# Side-chain preferences of a minibinder against mannose-6-phosphate isomerase

A tryptophan on a β-strand is the most distinctive residue of this binding site on mannose-6-phosphate isomerase from Thermoprotei. The binder is a 63-residue protein with three helices.

Target sequence: MKFGNYADVPPQDVSALLPGTSGVTVQWLVSKADGSDKIALRRFVVKPHGVMPYHRHKYVEAVYIIKGTLKVTINGVTKVLKAGDFFYTGPYEPHSIENPSDEESVFICAISYEDDMSLQPVNA

Starting binder: SDGYSNFELIAGLRLILRRRKAGRSTPAHAPRDREILRAVRRAARRNPAVMREALRVIREVSQ

Structure prediction before any mutation:
Amino acid sequence: MKFGNYADVPPQDVSALLPGTSGVTVQWLVSKADGSDKIALRRFVVKPHGVMPYHRHKYVEAVYIIKGTLKVTINGVTKVLKAGDFFYTGPYEPHSIENPSDEESVFICAISYEDDMSLQPVNA
Amino acid sequence: SDGYSNFELIAGLRLILRRRKAGRSTPAHAPRDREILRAVRRAARRNPAVMREALRVIREVSQ
Repeated sequence: MKFGNYADVPPQDVSALLPGTSGVTVQWLVSKADGSDKIALRRFVVKPHGVMPYHRHKYVEAVYIIKGTLKVTINGVTKVLKAGDFFYTGPYEPHSIENPSDEESVFICAISYEDDMSLQPVNA
Repeated sequence: SDGYSNFELIAGLRLILRRRKAGRSTPAHAPRDREILRAVRRAARRNPAVMREALRVIREVSQ
């Protein structure tokens, strides 16, 4: 079992492990390290004009936007979403996320654990 | 193929090292901590970016 607050979790710079990313951090709130072998819960912060470029992976994602605006592209379909909106990416569906605004954006993300947890950049 | 994200492995490494430095490791942590540390070593051998991040975290916690 685990209780916590995101403010106590050190953020990681996403660009360190996903090339082409700028202005994006991730916090792992619940993970296998806590005994959660089926799902992880993550918190992302996207600075103004921050970008997480087009990529894909086997694990699925369910995303809920807590704050701000995000421009999300999935399988070539682009939507501008705001706080209260959500989206889902299925296995290997390529997706990118950008903050088109001058304000910070925040989302939470639930992912599945799979036998392959790697990310694949998708080049244009 | 350990079923961990490389991001998660780096976060786990930081958590483990901080617990050890604070003297807050318990026997209940040991099996999972050992698994994570092995996975970090394997990932770092395969991926230079993971090696750099692991070394950065080790230096950070040592301060």

The target's tryptophan, W28, initially meets binder residues S5, F7, E8 and A11. The site also includes the target's hydrophobic V14 and L17 and a more polar region around K32, D37 and Y113. All structures and binding outcomes here are computational predictions, and none has been measured. Each mutant is compared with the reference, meaning the best design so far, and every substitution is in the binder.

## The rim of the site

V50K in helix 3, against the starting design, gives a large predicted advantage to the reference. V50 only grazes target L17, yet with lysine the binder cannot be placed reliably. So slight a contact does not explain the loss, though the charge may disturb the binder's own packing.

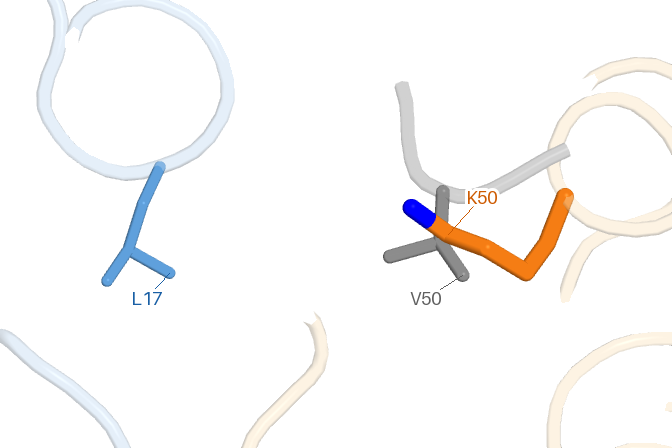
V50K beside target L17, with the old side chain gray, the new one orange and the target blue. Only one of the repeated predictions is pictured each time, with dashes for its possible hydrogen bonds; the text goes by what most predictions agree on, which may be fewer bonds.

The R14F substitution in helix 1 seems to do nothing to predicted binding, and R14 stays. Both side chains rest against target P10, which suggests that an aromatic ring can stand in for arginine there.

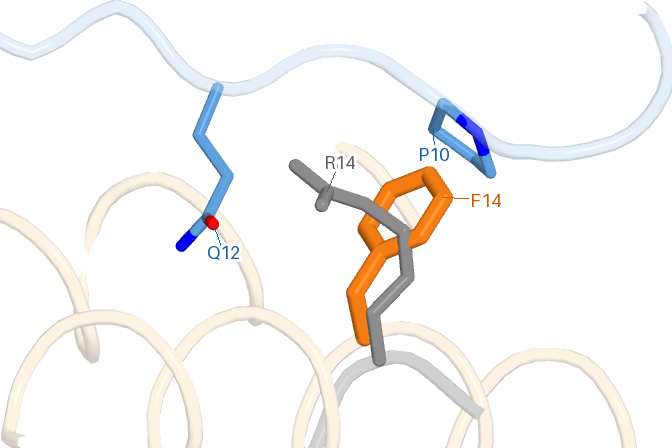
R14F with target P10 and Q12.

With G3Y in the N-terminal loop, modelled binding appears unaffected, so glycine stays. Tyrosine keeps the backbone hydrogen bond to target K32 and adds packing against target D115. Binder D2 gains a backbone hydrogen bond with target M117 but approaches the target's like-charged D116, while binder E8 loses its bond to the K32 backbone. These gains and costs may cancel.

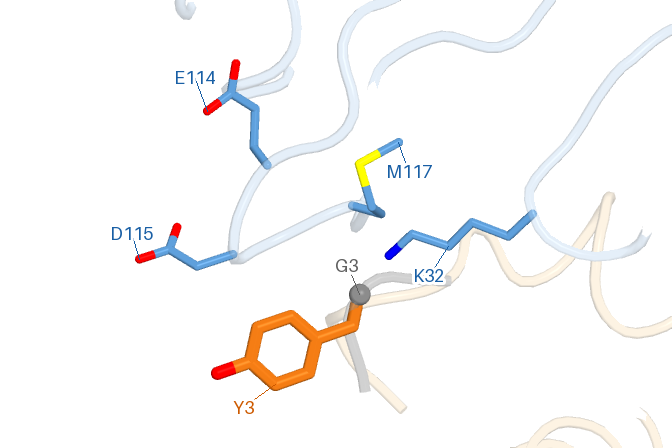
G3Y with target K32, E114, D115 and M117.

## Helix 1 and the surface around target W28

F7L in helix 1, against the reference, gives the predicted advantage to the mutant, which becomes the new reference. Phenylalanine contacts target V14, L17, W28 and L119. Leucine keeps V14, L17 and a backbone hydrogen bond to target Q12, and trades the other contacts for packing against Q12. Binder I10 now reaches L17, while binder S5 leaves W28. The smaller side chain may let the helix settle more closely on this hydrophobic patch.

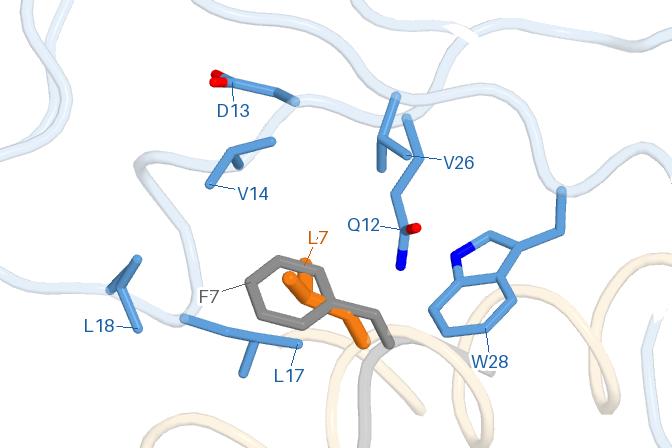
F7L with target Q12, V14, L17 and W28.

The E8K substitution seems to hurt predicted binding severely and is dropped. Glutamate lies against target W28 and Y113 and hydrogen-bonds to Y113, whereas the lysine mutant has no dependable bound arrangement. Lysine reverses the charge and cannot accept a hydrogen bond, either of which could matter.

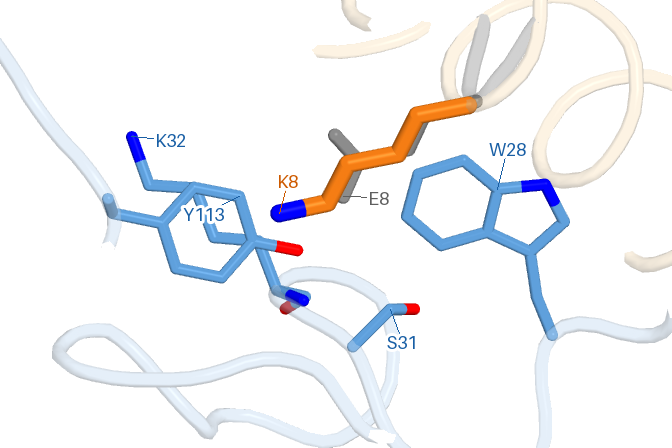
E8K, laid onto the earlier design's pose, with target W28, S31, K32 and Y113.

In the presence of L7E, L15M and E53M together, computed binding appears greatly diminished, and none is kept. In the reference, L7 sits on the hydrophobic patch, L15 brushes target A33, and E53 in helix 3 contacts target A16 and L17. The mutant yields no trustworthy complex. Burying a charge at position 7 is a plausible cost, but the three effects cannot be separated.

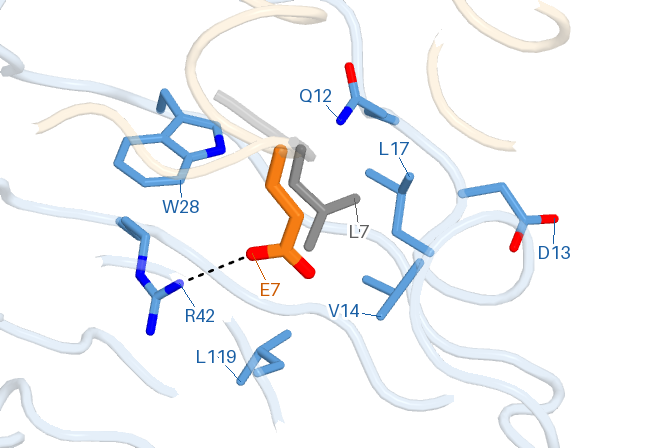
L7E with target Q12, V14, L17 and W28.

E8H against the reference leaves a large predicted advantage with the reference. Histidine preserves the contacts with target W28 and Y113, including the hydrogen bond, and adds target K32. Binder N6, R14 and L15 also gain interactions, so the contacts do not explain the loss. Together with E8K, this suggests a need for the carboxylate itself.

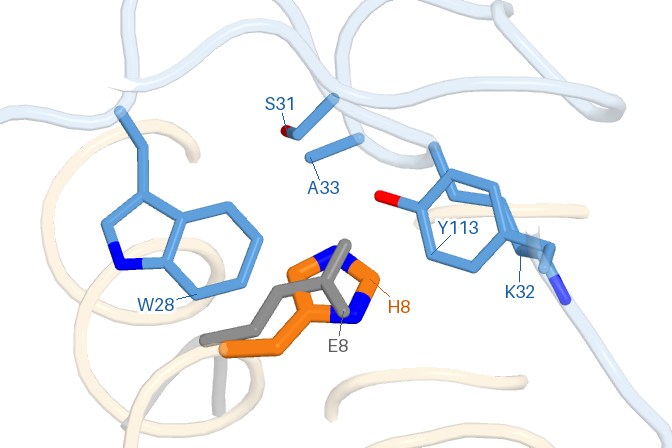
E8H with target W28, K32 and Y113.

The R18D substitution in helix 1 seems to help predicted binding and is carried forward. Both residues make only glancing contact with target P10, so direct contacts offer no explanation. Replacing one positive charge in an arginine-rich stretch might ease repulsion within the binder.

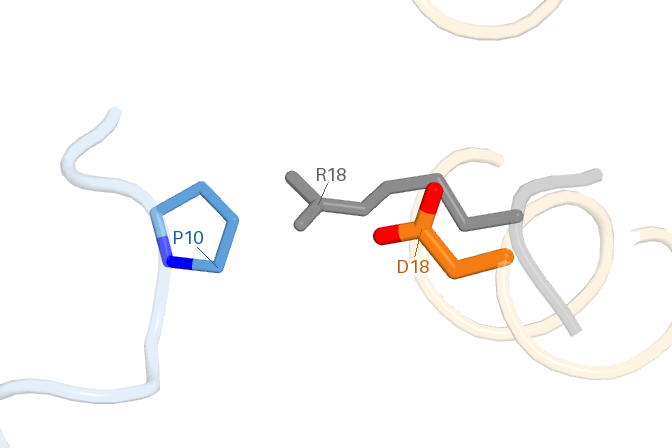
R18D near target P10.

With S5A, N6I and L15Q together, modelled binding appears enhanced, and all three enter the reference. Loop position 5 moves from target M117 to W28. In helix 1, isoleucine packs against target L17, which asparagine hardly reached, and glutamine turns a marginal contact with target D34 into a hydrogen bond. Binder L7 also gains target L18 and W28. Each new side chain suits its partner chemically, but none can be credited alone.

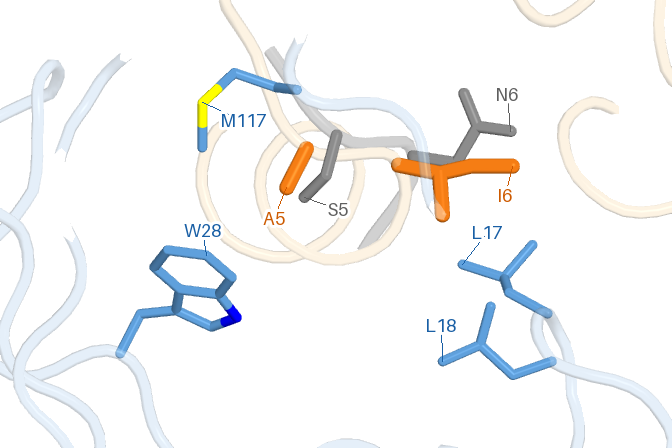
S5A and N6I with target L17, L18, W28 and M117.

## The flanks at target P10, K32 and A33

R14E against the reference gives the predicted advantage to the reference. Glutamate still touches target P10, but binder I10 loses target L17. Since phenylalanine was tolerated earlier, the cost may lie in the added negative charge or smaller packing surface more than in losing the positive charge.

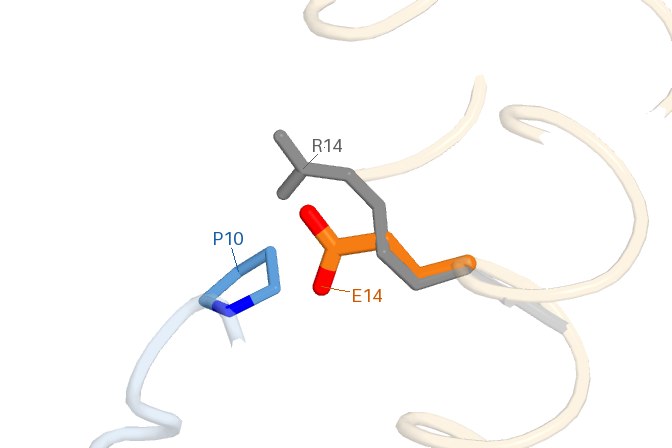
R14E beside target P10.

The G3P substitution seems to hurt computed binding badly and is discarded. The binder shifts, and position 3 exchanges its backbone hydrogen bond to target K32 for packing against target L17 and L18. Binder Y4 moves from K32 to target V14 and L18, while binder A5 and L7 lose W28 and L18, respectively. Proline restricts the backbone and lacks an amide hydrogen, which may prevent the original loop arrangement.

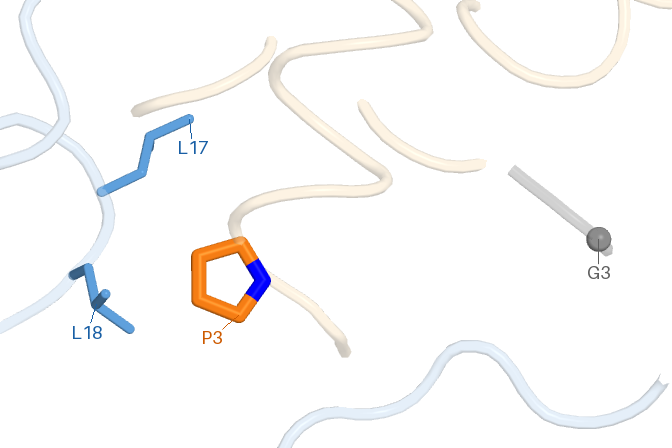
G3P with target L17 and L18, the old binder laid onto the new pose.

In the presence of I36R in helix 2, predicted binding appears sharply diminished, so isoleucine stays. Either residue contacts target A33, but the binder's N-terminal loop rearranges: G3 and Y4 release target K32, A5 leaves target W28, and S1 and Y4 find new partners. A long, charged side chain may fit poorly against the small, nonpolar alanine, with effects that spread to the loop.

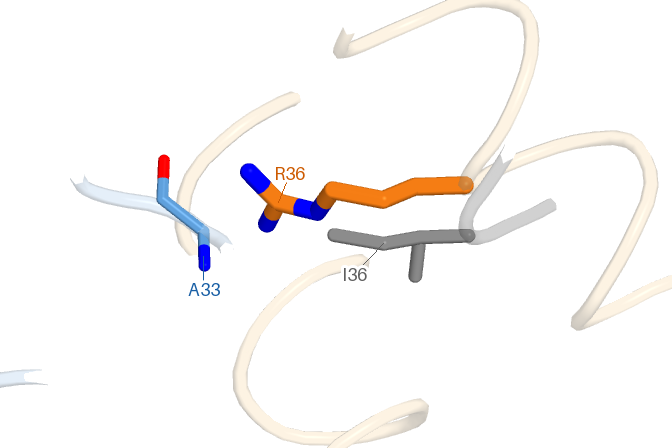
I36R beside target A33.

## The hydrophobic patch and the N-terminal loop

L7F, restoring the starting residue, gives a large predicted advantage to the reference. Phenylalanine retains target V14, L17, L18 and W28 and the backbone bond to target Q12, but no longer packs against Q12, and binder I10 loses L17. This mirrors F7L and supports the inference that the ring is too bulky for the helix to sit well.

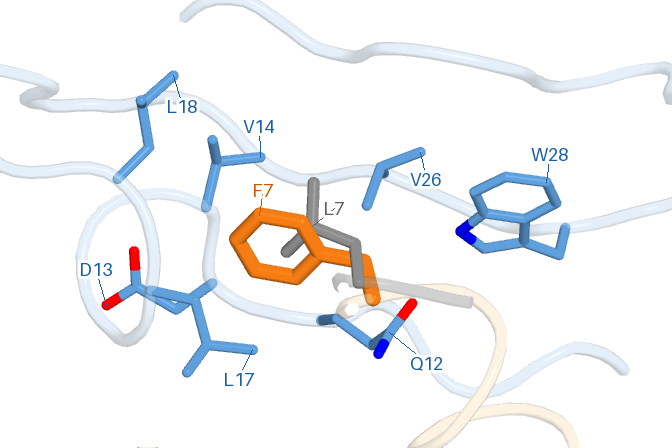
L7F with target Q12, V14, L17, L18 and W28.

The G3Y substitution, made on the current reference, seems to hurt predicted binding and is not kept. As before, tyrosine retains the bond to target K32 and adds target D115, while binder D2 bonds to target M117 and nears target D116. Repulsion between the aspartates may contribute, but the contacts do not show why a previously neutral substitution now carries a cost.

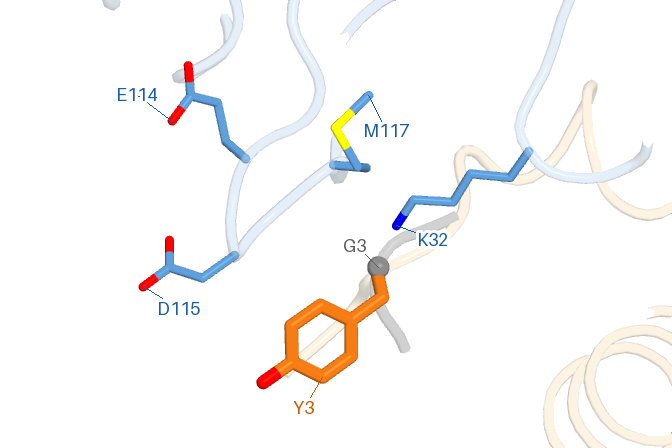
G3Y beside target K32, E114, D115 and M117.

With L7D, modelled binding appears diminished, and leucine stays. Aspartate touches and hydrogen-bonds to target W28 but gives up target Q12, V14, L17 and L18, although binder I10 gains Q12. The new bond probably cannot repay the lost hydrophobic packing. The penalty is smaller than for phenylalanine, so excess bulk may cost more here than a small charged group.

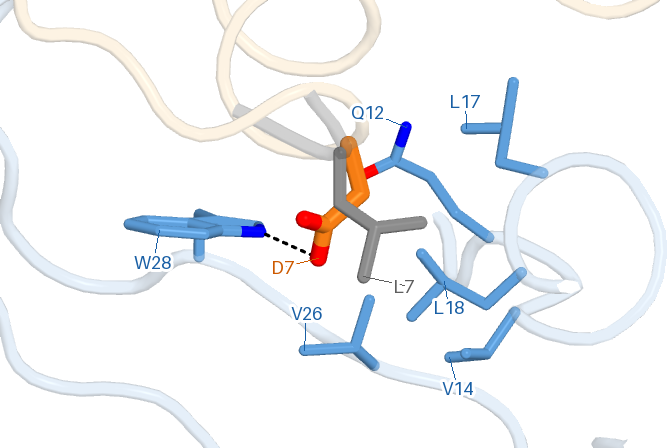
L7D with target Q12, V14, L17, L18 and W28.

I10Q in helix 1 leaves the reference far ahead in predicted binding. Isoleucine rests on target L17, and with glutamine no reliable binding geometry emerges. A polar amide is presumably a poor partner for that leucine.

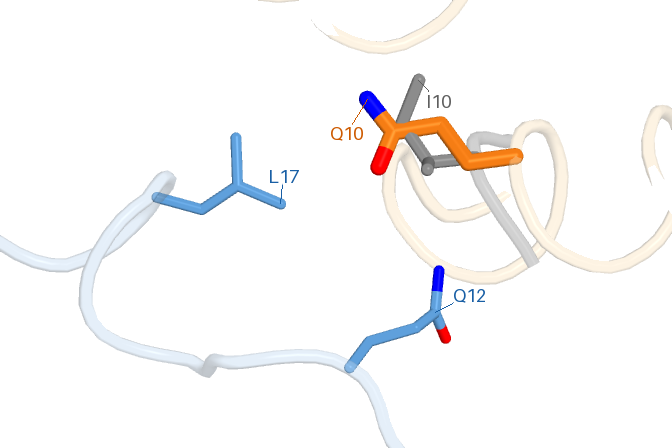
I10Q with target Q12 and L17.

The I6D substitution seems to hurt computed binding and is dropped. Aspartate scarcely reaches target L17, where isoleucine packed. Binder I10 also loses L17 and binder L7 loses packing against target Q12 and L18, although binder E8 gains target S31. A short, charged residue here appears to loosen the neighboring hydrophobic contacts.

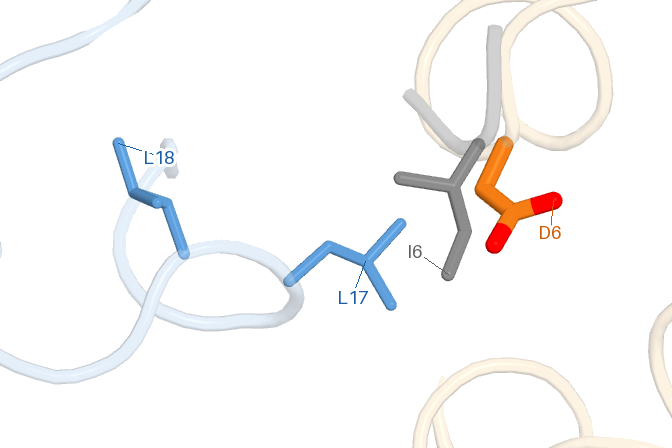
I6D with target L17 and L18.

In the presence of A5I, predicted binding appears diminished, so alanine stays. Isoleucine keeps target W28 and adds target Y59 and M117, but binder L7 loses W28. The larger loop residue may gain its contacts by holding the helix away from the tryptophan.

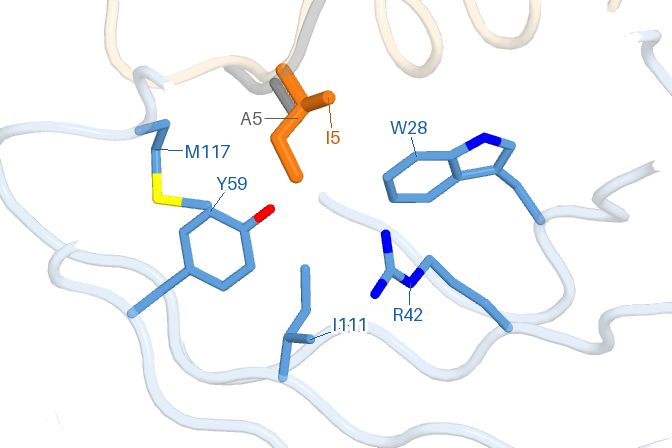
A5I with target W28, Y59 and M117.

## The whole interface

The best design carries S5A, N6I, F7L, L15Q and R18D. It is predicted to bind far better than the starting binder, and its interface is modelled with confidence.

Final binder: SDGYAILELIAGLRQILDRRKAGRSTPAHAPRDREILRAVRRAARRNPAVMREALRVIREVSQ

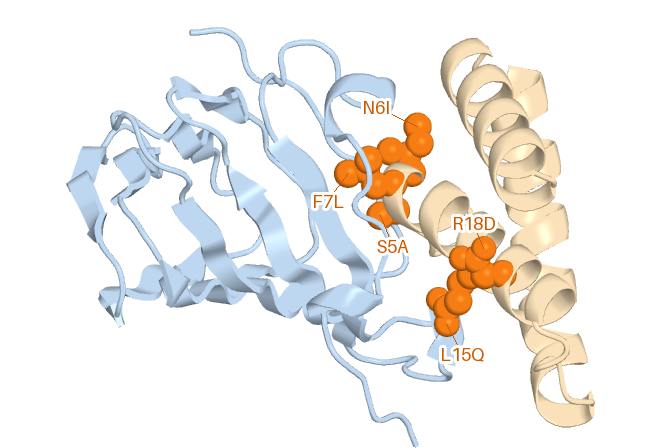
The final complex, with the target pale blue, the binder pale orange and side chains that differ from the start as orange spheres.

The predictions favor a binder that covers target L17 and its neighbors with aliphatic side chains from helix 1: leucine at position 7 and isoleucine at 6 and 10. Beside target W28, they favor a small residue at binder position 5 and glutamate at 8, hydrogen-bonded to target Y113.

On the flank, the favored design holds target K32 with G3, Y4 and R32, the last also forming a salt bridge with target D37, although Y4 and R32 were never varied. Nonpolar I36 meets target A33, and Q15 bonds to target D34, a substitution assessed only in combination. Aspartate is preferred to arginine at binder position 18, while position 14 accepts arginine or phenylalanine better than glutamate.

The predictions disfavor phenylalanine or aspartate at binder position 7, polar replacements at 6 and 10, lysine or histidine at 8, proline at 3, added bulk at 3 or 5, and positive charge at 36 or 50. Preserving the fit around target L17 and W28 appears to matter more than adding contacts elsewhere.